# Minibinder mutations against a bacterial addiction module antidote protein

Target, addiction module antidote protein: MNSGTSRPHDEAVVEMLKADPEFANEYLAVALEQADQPGGQQALLAALRHIAEAQGMSAVAERAGMPRESLYRALSPRGNPTLKTWLAVLNATGLHLSVVRPH

Starting binder: SGEIRTENKTIEVNIKGRLEEIPVRIYILITIEDGMKHVYIFIFYILRMVYIQIDDNDTDDDIINEIIEYYLELIKIELA

Modelled complex:
Amino acid sequence: MNSGTSRPHDEAVVEMLKADPEFANEYLAVALEQADQPGGQQALLAALRHIAEAQGMSAVAERAGMPRESLYRALSPRGNPTLKTWLAVLNATGLHLSVVRPH
Amino acid sequence: SGEIRTENKTIEVNIKGRLEEIPVRIYILITIEDGMKHVYIFIFYILRMVYIQIDDNDTDDDIINEIIEYYLELIKIELA
């Protein structure tokens, strides 16, 4: 299995998000379900970053009402956005949180 | 142009004496460029992207299925 020769994993996820926006719904939902596991908060941040990248960081930043560089830093691997910032970006990507009970 | 396939798999794992059913959703994107298929397989349960290239003339079904089954087995082993 040659998993790393031509494209980084992040770029592949972004390409899939561009090809099928419904992937975004499930990608974020699973990341949220696993957010309390080790590394889960970083995976959740990465999921939103990939969704924003697929839509275009400049367009998302404009809709979120923040400078493009601020969005880029907030969603970077070392980012630690406030809940307000995270929700603003989520809404700018066209997604909204809702609460459901597991079965 | 790209082709999208989805798979909904269920694995059964015995955890602490109870049989649990774990849903595993898989997204597959196949693009063709310069005579090569670029196959992207995303396994939601472990949030894992697997990327491979195969010749455009080769069938992709068997290799994709082998990869999926490999990771489903890994999930079973991890949970058991």

All structures are computed, and every reported effect is a prediction of interface quality, not a measurement.

## The loop beside target Val30

The first mutant changes binder Leu47 to Gly and Arg48 to Lys, and predicted binding improves greatly. Leu47, in a loop, lies against target Tyr27 and Val30, whereas Gly47 and Lys48 only graze the region around target Val30 and Gln34. The binder shifts: its Ile4 reaches target Met16, its Phe42 trades target Tyr27 for Ala12, and its Met49 leaves target Ala12 and Val13 for Val30. A smaller, more flexible loop may permit this seating, although neither mutation is tested alone. This mutant becomes the parent sequence.

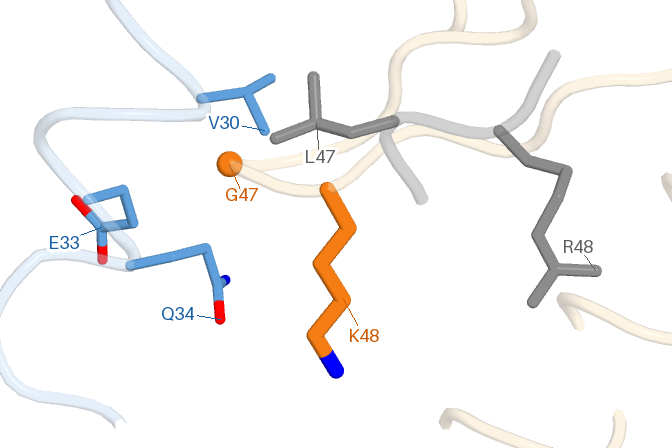
Leu47 to Gly and Arg48 to Lys near target Val30, Glu33 and Gln34, with the old binder overlaid on the new pose (old side chains gray, new ones orange, target residues blue). Here and below, any dashes link polar atoms that lie close in one sampled model; the description keeps to bonds found in a majority of the models.

## The strands facing target Met16 and Phe23

Changing Tyr27 to Met, Leu29 to Phe and Tyr40 to Lys pushes predicted binding sharply downward. In the parent sequence, binder Tyr27 covers target Met16 and Phe23, Leu29 meets target Glu15 and Met16, and Tyr40 rests on target Ala12. The mutant has no reliable placement. Losing both tyrosine rings and bringing a charge toward Ala12 plausibly disrupts this largely nonpolar contact.

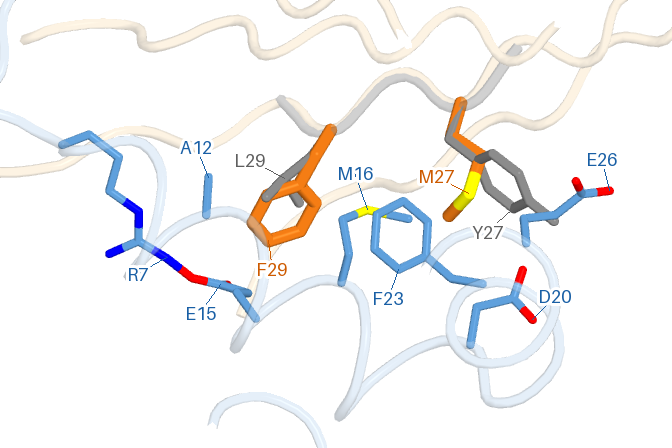
Tyr27 to Met and Leu29 to Phe, overlaid on the earlier pose near target Ala12, Glu15, Met16 and Phe23.

With Gly2 to Ile, Glu33 to Asp and Phe42 to Trp, the binder is predicted to grip the target better. Trp42, on the third strand, keeps the phenylalanine's contacts with target Ala12, Val13, Met16 and Phe23 and adds packing and a hydrogen bond to target His9. Ile2 remains peripheral, Asp33 preserves a salt bridge to target Arg7, and binder His38 gains contacts with target Thr5 and Ser6. The larger indole ring, with its hydrogen-bond donor, is a likely contributor. All three mutations are carried forward.

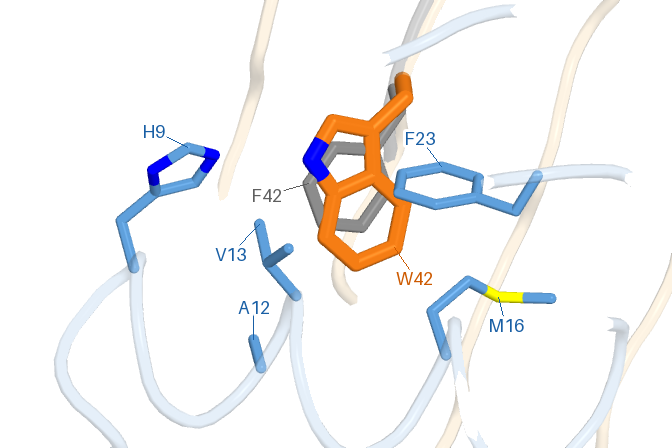
Phe42 to Trp among target His9, Ala12, Val13, Met16 and Phe23.

The mutant combining Trp42 to Tyr, Phe44 to Ile and Asp55 to Glu is flagged for a large drop in predicted affinity. Binder Phe44 ordinarily sits among target Phe23, Glu26, Tyr27 and Val30, while Asp55 only brushes target Ser6. No dependable complex emerges, perhaps because both central aromatic side chains shrink at once.

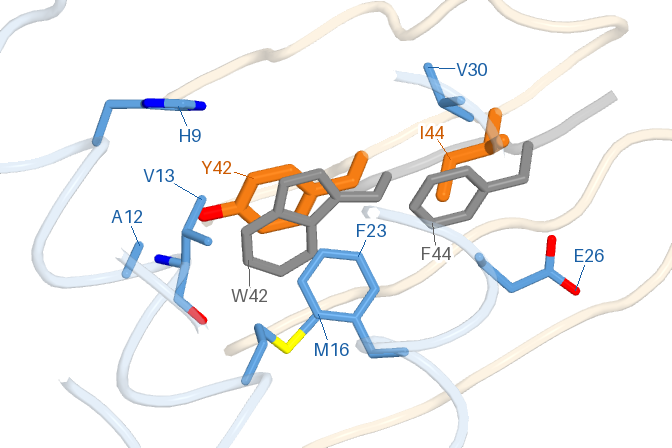
Trp42 to Tyr and Phe44 to Ile near target His9, Met16, Phe23 and Val30.

## The edge near target Arg7 and His9

Here Asp33 to His and Tyr51 to Pro lower predicted binding. Binder His33 loses the salt bridge to target Arg7, and His38 lets go of target Thr5 and Ser6. Pro51 still touches target His9, but proline lacks a backbone NH and may distort the fourth strand. The parent sequence is retained.

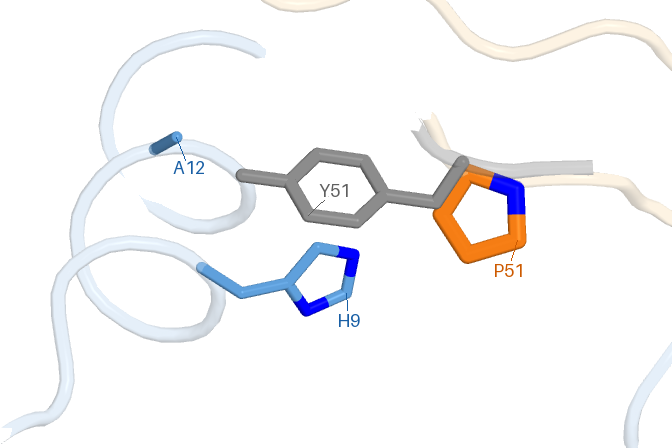
Tyr51 to Pro beside target His9 and Ala12.

## The central aromatic patch and its surroundings

For the binder carrying Ile2 to Lys, Trp42 to Phe and Gly47 to Lys, predicted association is strongly disfavored relative to the parent sequence. The model cannot place it confidently. Phenylalanine cannot hydrogen bond to target His9, but it is accommodated in earlier designs, so the lysines, particularly the one replacing the loop glycine, may share responsibility.

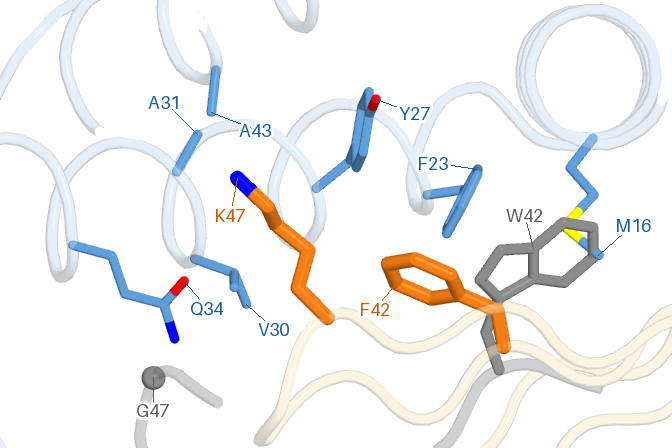
Trp42 to Phe and Gly47 to Lys near target Met16, Phe23, Tyr27, Val30 and Gln34.

Predicted binding with Trp42 to Tyr, Met49 to Ile and Ile63 to Asp worsens greatly. The mutations alter the ring against target His9 and Met16 and the binder's Met49 contact with target Val30, leaving no well-defined complex. Binder Ile63 lies in the helix with no lasting target contact, so a charge there might instead disturb the fold.

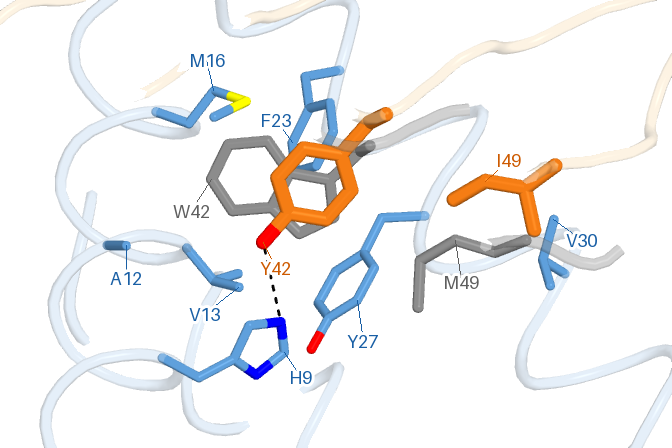
Trp42 to Tyr and Met49 to Ile near target His9, Met16, Phe23 and Val30.

Together, Arg25 to Ser and Phe44 to Leu drive predicted binding far downward. Both original side chains lie against target Glu26, and the mutant's position is uncertain. Serine gives up length and positive charge, while leucine may cover target Phe23 and Tyr27 less fully than a ring does.

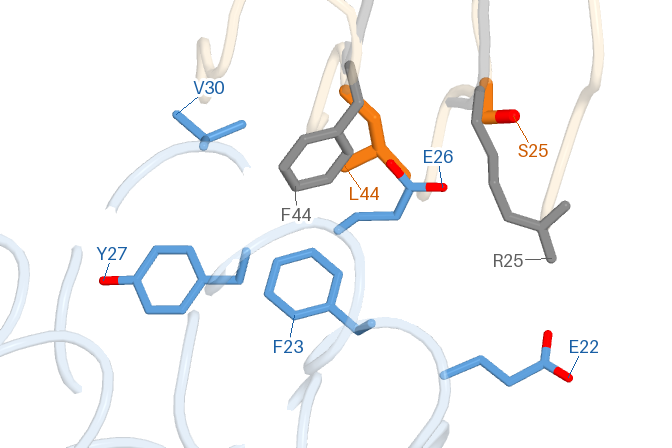
Phe44 to Leu and Arg25 to Ser, overlaid on the earlier pose near target Phe23, Glu26, Tyr27 and Val30.

With Ile4 to Glu, Trp42 to Tyr and Gly47 to Asn, the modelled grip is much worse. No convincing arrangement is found. Beyond replacing the tryptophan and loop glycine, this mutant puts a charge where binder Ile4 meets target Met16 and Ala19, a probable mismatch for those nonpolar residues.

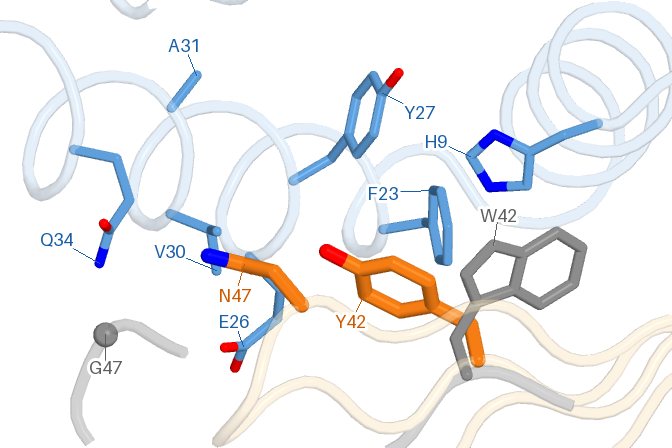
Trp42 to Tyr and Gly47 to Asn, overlaid on the earlier pose near target His9, Phe23, Val30 and Gln34.

The combination of Trp42 to His, Phe44 to Met and Lys48 to Leu registers a steep fall in predicted affinity. The complex is again poorly defined. Binder Lys48 is marginal to the interface, so reduced aromatic coverage of the surface from target Val13 to Val30 is the likelier cause.

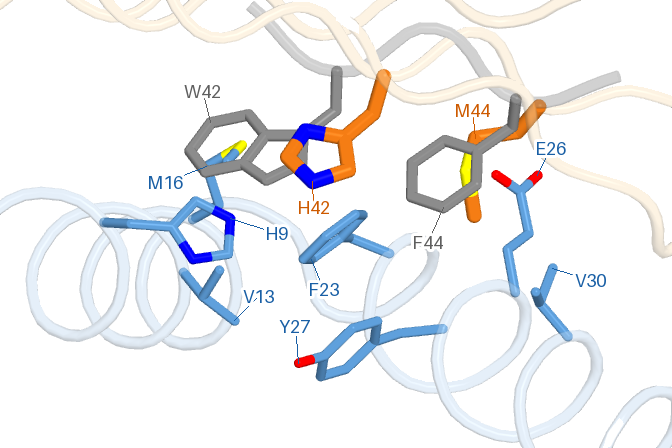
Trp42 to His and Phe44 to Met near target His9, Val13, Met16, Phe23 and Val30.

## The flanks at target Ala19 and Arg7

Ile4 to Ala and Asp33 to Gly markedly lower predicted binding. Alanine offers less surface to target Met16 and Ala19, and glycine cannot pair with target Arg7. Weakening both flanks may explain why no reliable binding position remains.

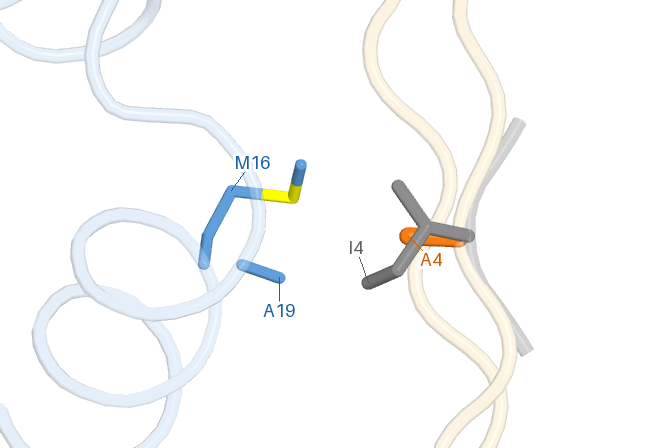
Ile4 to Ala, overlaid on the earlier pose beside target Met16 and Ala19.

With Tyr27 to Gln and Tyr40 to Phe, modelled association is less favorable than for the parent sequence. Binder Gln27 keeps target Met16 and Phe23 and hydrogen bonds to target Asp20, but loses target Glu26. Phe40 keeps target Ala12 but loses the hydrogen bond to the target Arg7 backbone, consistent with its missing hydroxyl. The binder also trades its Asp33 salt bridge for one between its Arg25 and target Asp20. The new polar contacts apparently do not compensate.

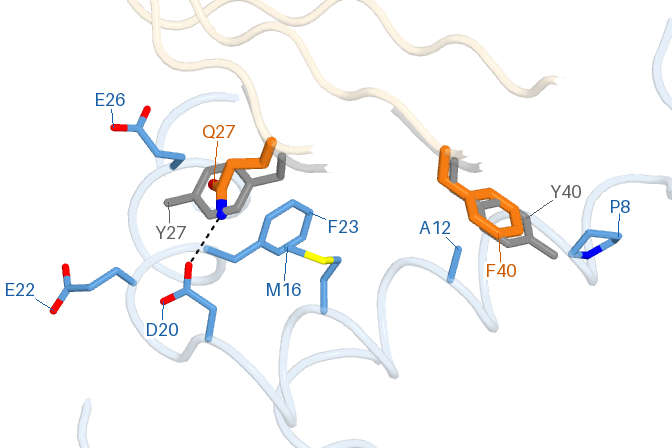
Tyr27 to Gln and Tyr40 to Phe near target Ala12, Met16, Asp20, Phe23 and Glu26.

Predicted binding with Tyr27 to Met and Tyr40 to Glu deteriorates severely. The mutant cannot be placed with confidence. Compared with the preceding mutant, this suggests that a ring at binder position 40 suits target Ala12 better than a charge, although position 27 also differs.

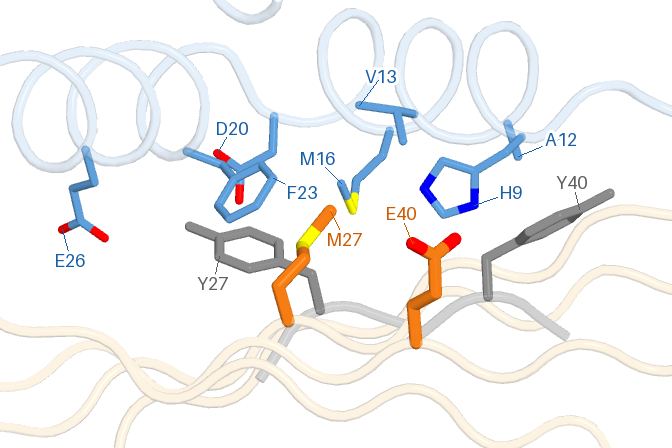
Tyr27 to Met and Tyr40 to Glu near target Ala12, Met16, Phe23 and Glu26.

Introducing Thr31 to Glu, Met36 to Arg and Val50 to Lys moves predicted binding upward. Binder Thr31, on the second strand, only skims target Arg7, whereas the longer, acidic Glu31 packs against it and forms a salt bridge. Binder Asp33 relinquishes its own bridge, and His38 loses its hydrogen bond to target Thr5. Arg36 and Lys50 make no lasting target contact, making Glu31 the most plausible contributor. This mutant becomes the parent sequence.

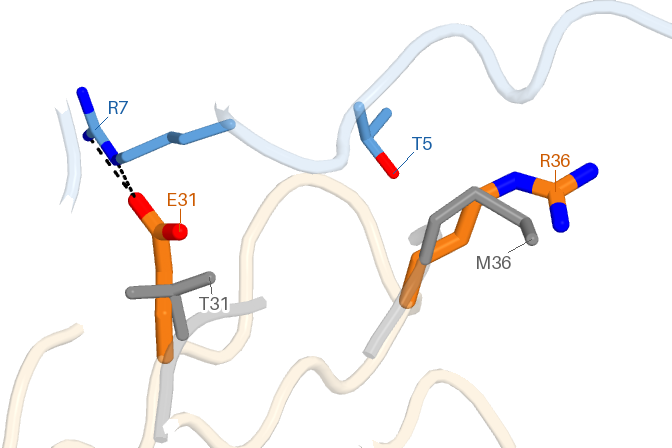
Thr31 to Glu and Met36 to Arg near target Thr5 and Arg7.

## The rim and the patch around target Glu26

With Thr6 to Val, Ile46 to Ala and Ile77 to Lys, the binder is expected to hold the target about as well. Valine cannot make binder Thr6's hydrogen bond to target Asp20, so that bond appears dispensable. Binder positions 46 and 77 make no consistent contact before or after. The mutations are not kept.

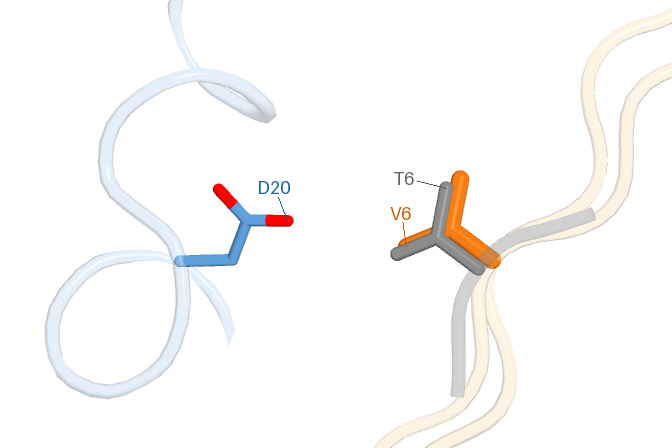
Thr6 to Val beside target Asp20.

The mutant with Leu29 to Ala and Gly47 to Met shows a decline in predicted affinity. Binder Met47 gains packing against target Glu33, but Ala29 loses light contacts with target Ala12 and Glu15, and binder Tyr27 loses target Glu26. The added loop bulk may subtly disturb the seating, although the contacts do not settle the cause.

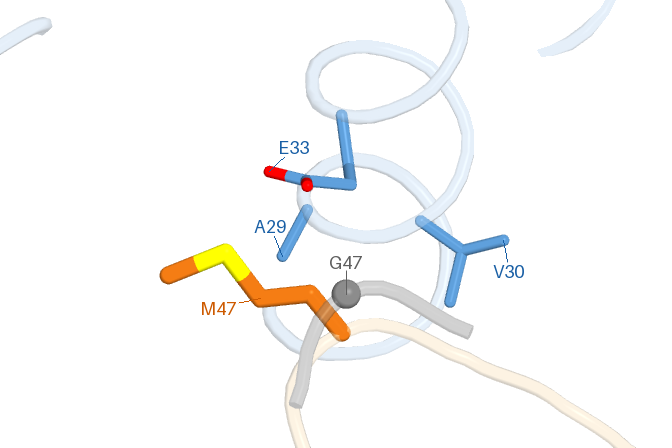
Gly47 to Met beside target Ala29, Val30 and Glu33.

Here Glu31 to Arg, Phe44 to Asn and Gln53 to Ala greatly reduce predicted binding. Binder Arg31 loses the bridge to target Arg7, whose charge it now shares. Asn44 replaces broad aromatic packing with a hydrogen bond to target Glu26, and Ala53 loses faint contacts with target Ser6 and Arg7. The binder shifts, with its His38 leaving target Thr5 and Ser6. The lost ring and reversed charge probably both contribute.

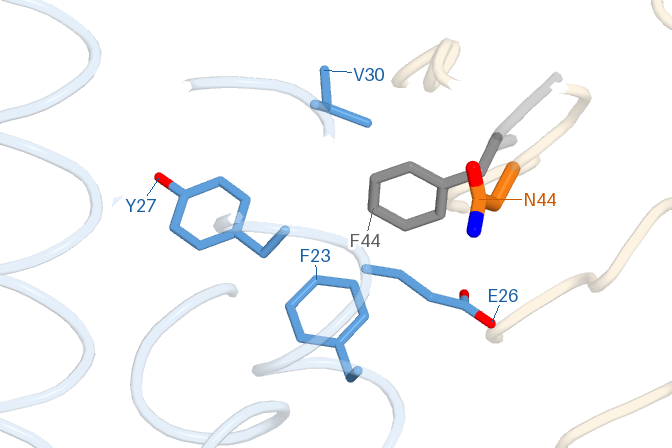
Phe44 to Asn among target Phe23, Glu26, Tyr27 and Val30.

## What the target favors

The best design is the parent sequence established by Thr31 to Glu, Met36 to Arg and Val50 to Lys. Its interface is confidently modelled, and its predicted binding is far better than that of the starting binder.

Final binder: SIEIRTENKTIEVNIKGRLEEIPVRIYILIEIDDGRKHVYIWIFYIGKMKYIQIDDNDTDDDIINEIIEYYLELIKIELA

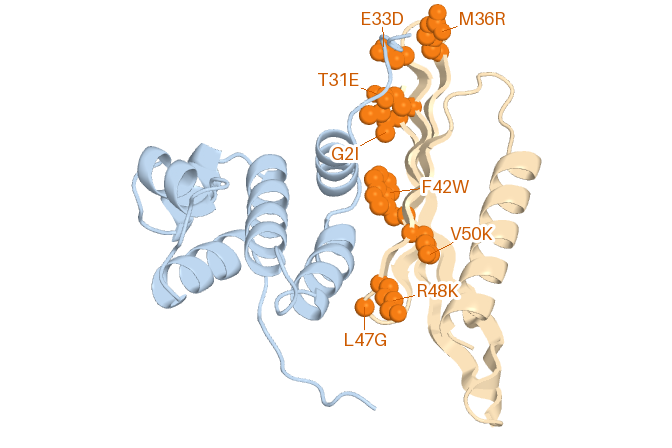
The final complex, with the target pale blue, the binder pale orange and side chains that differ from the start as orange spheres.

The predictions favor an aromatic center: binder Trp42 against target His9, Ala12, Val13, Met16 and Phe23, and binder Phe44 against target Phe23, Glu26, Tyr27 and Val30. Around it, they favor tyrosines at binder positions 27 and 40 and nonpolar bulk at position 4, facing target Met16 and Ala19. Target Arg7 is best matched by an acidic side chain, here binder Glu31, with binder His38 covering neighboring target Thr5 and Ser6. Glycine is preferred at binder loop position 47.

The predictions disfavor shrinking the central rings, placing charges against the nonpolar patch, enlarging position 47 and removing the acidic partner of target Arg7. Because every mutant combines several mutations, these preferences for individual positions remain inferences.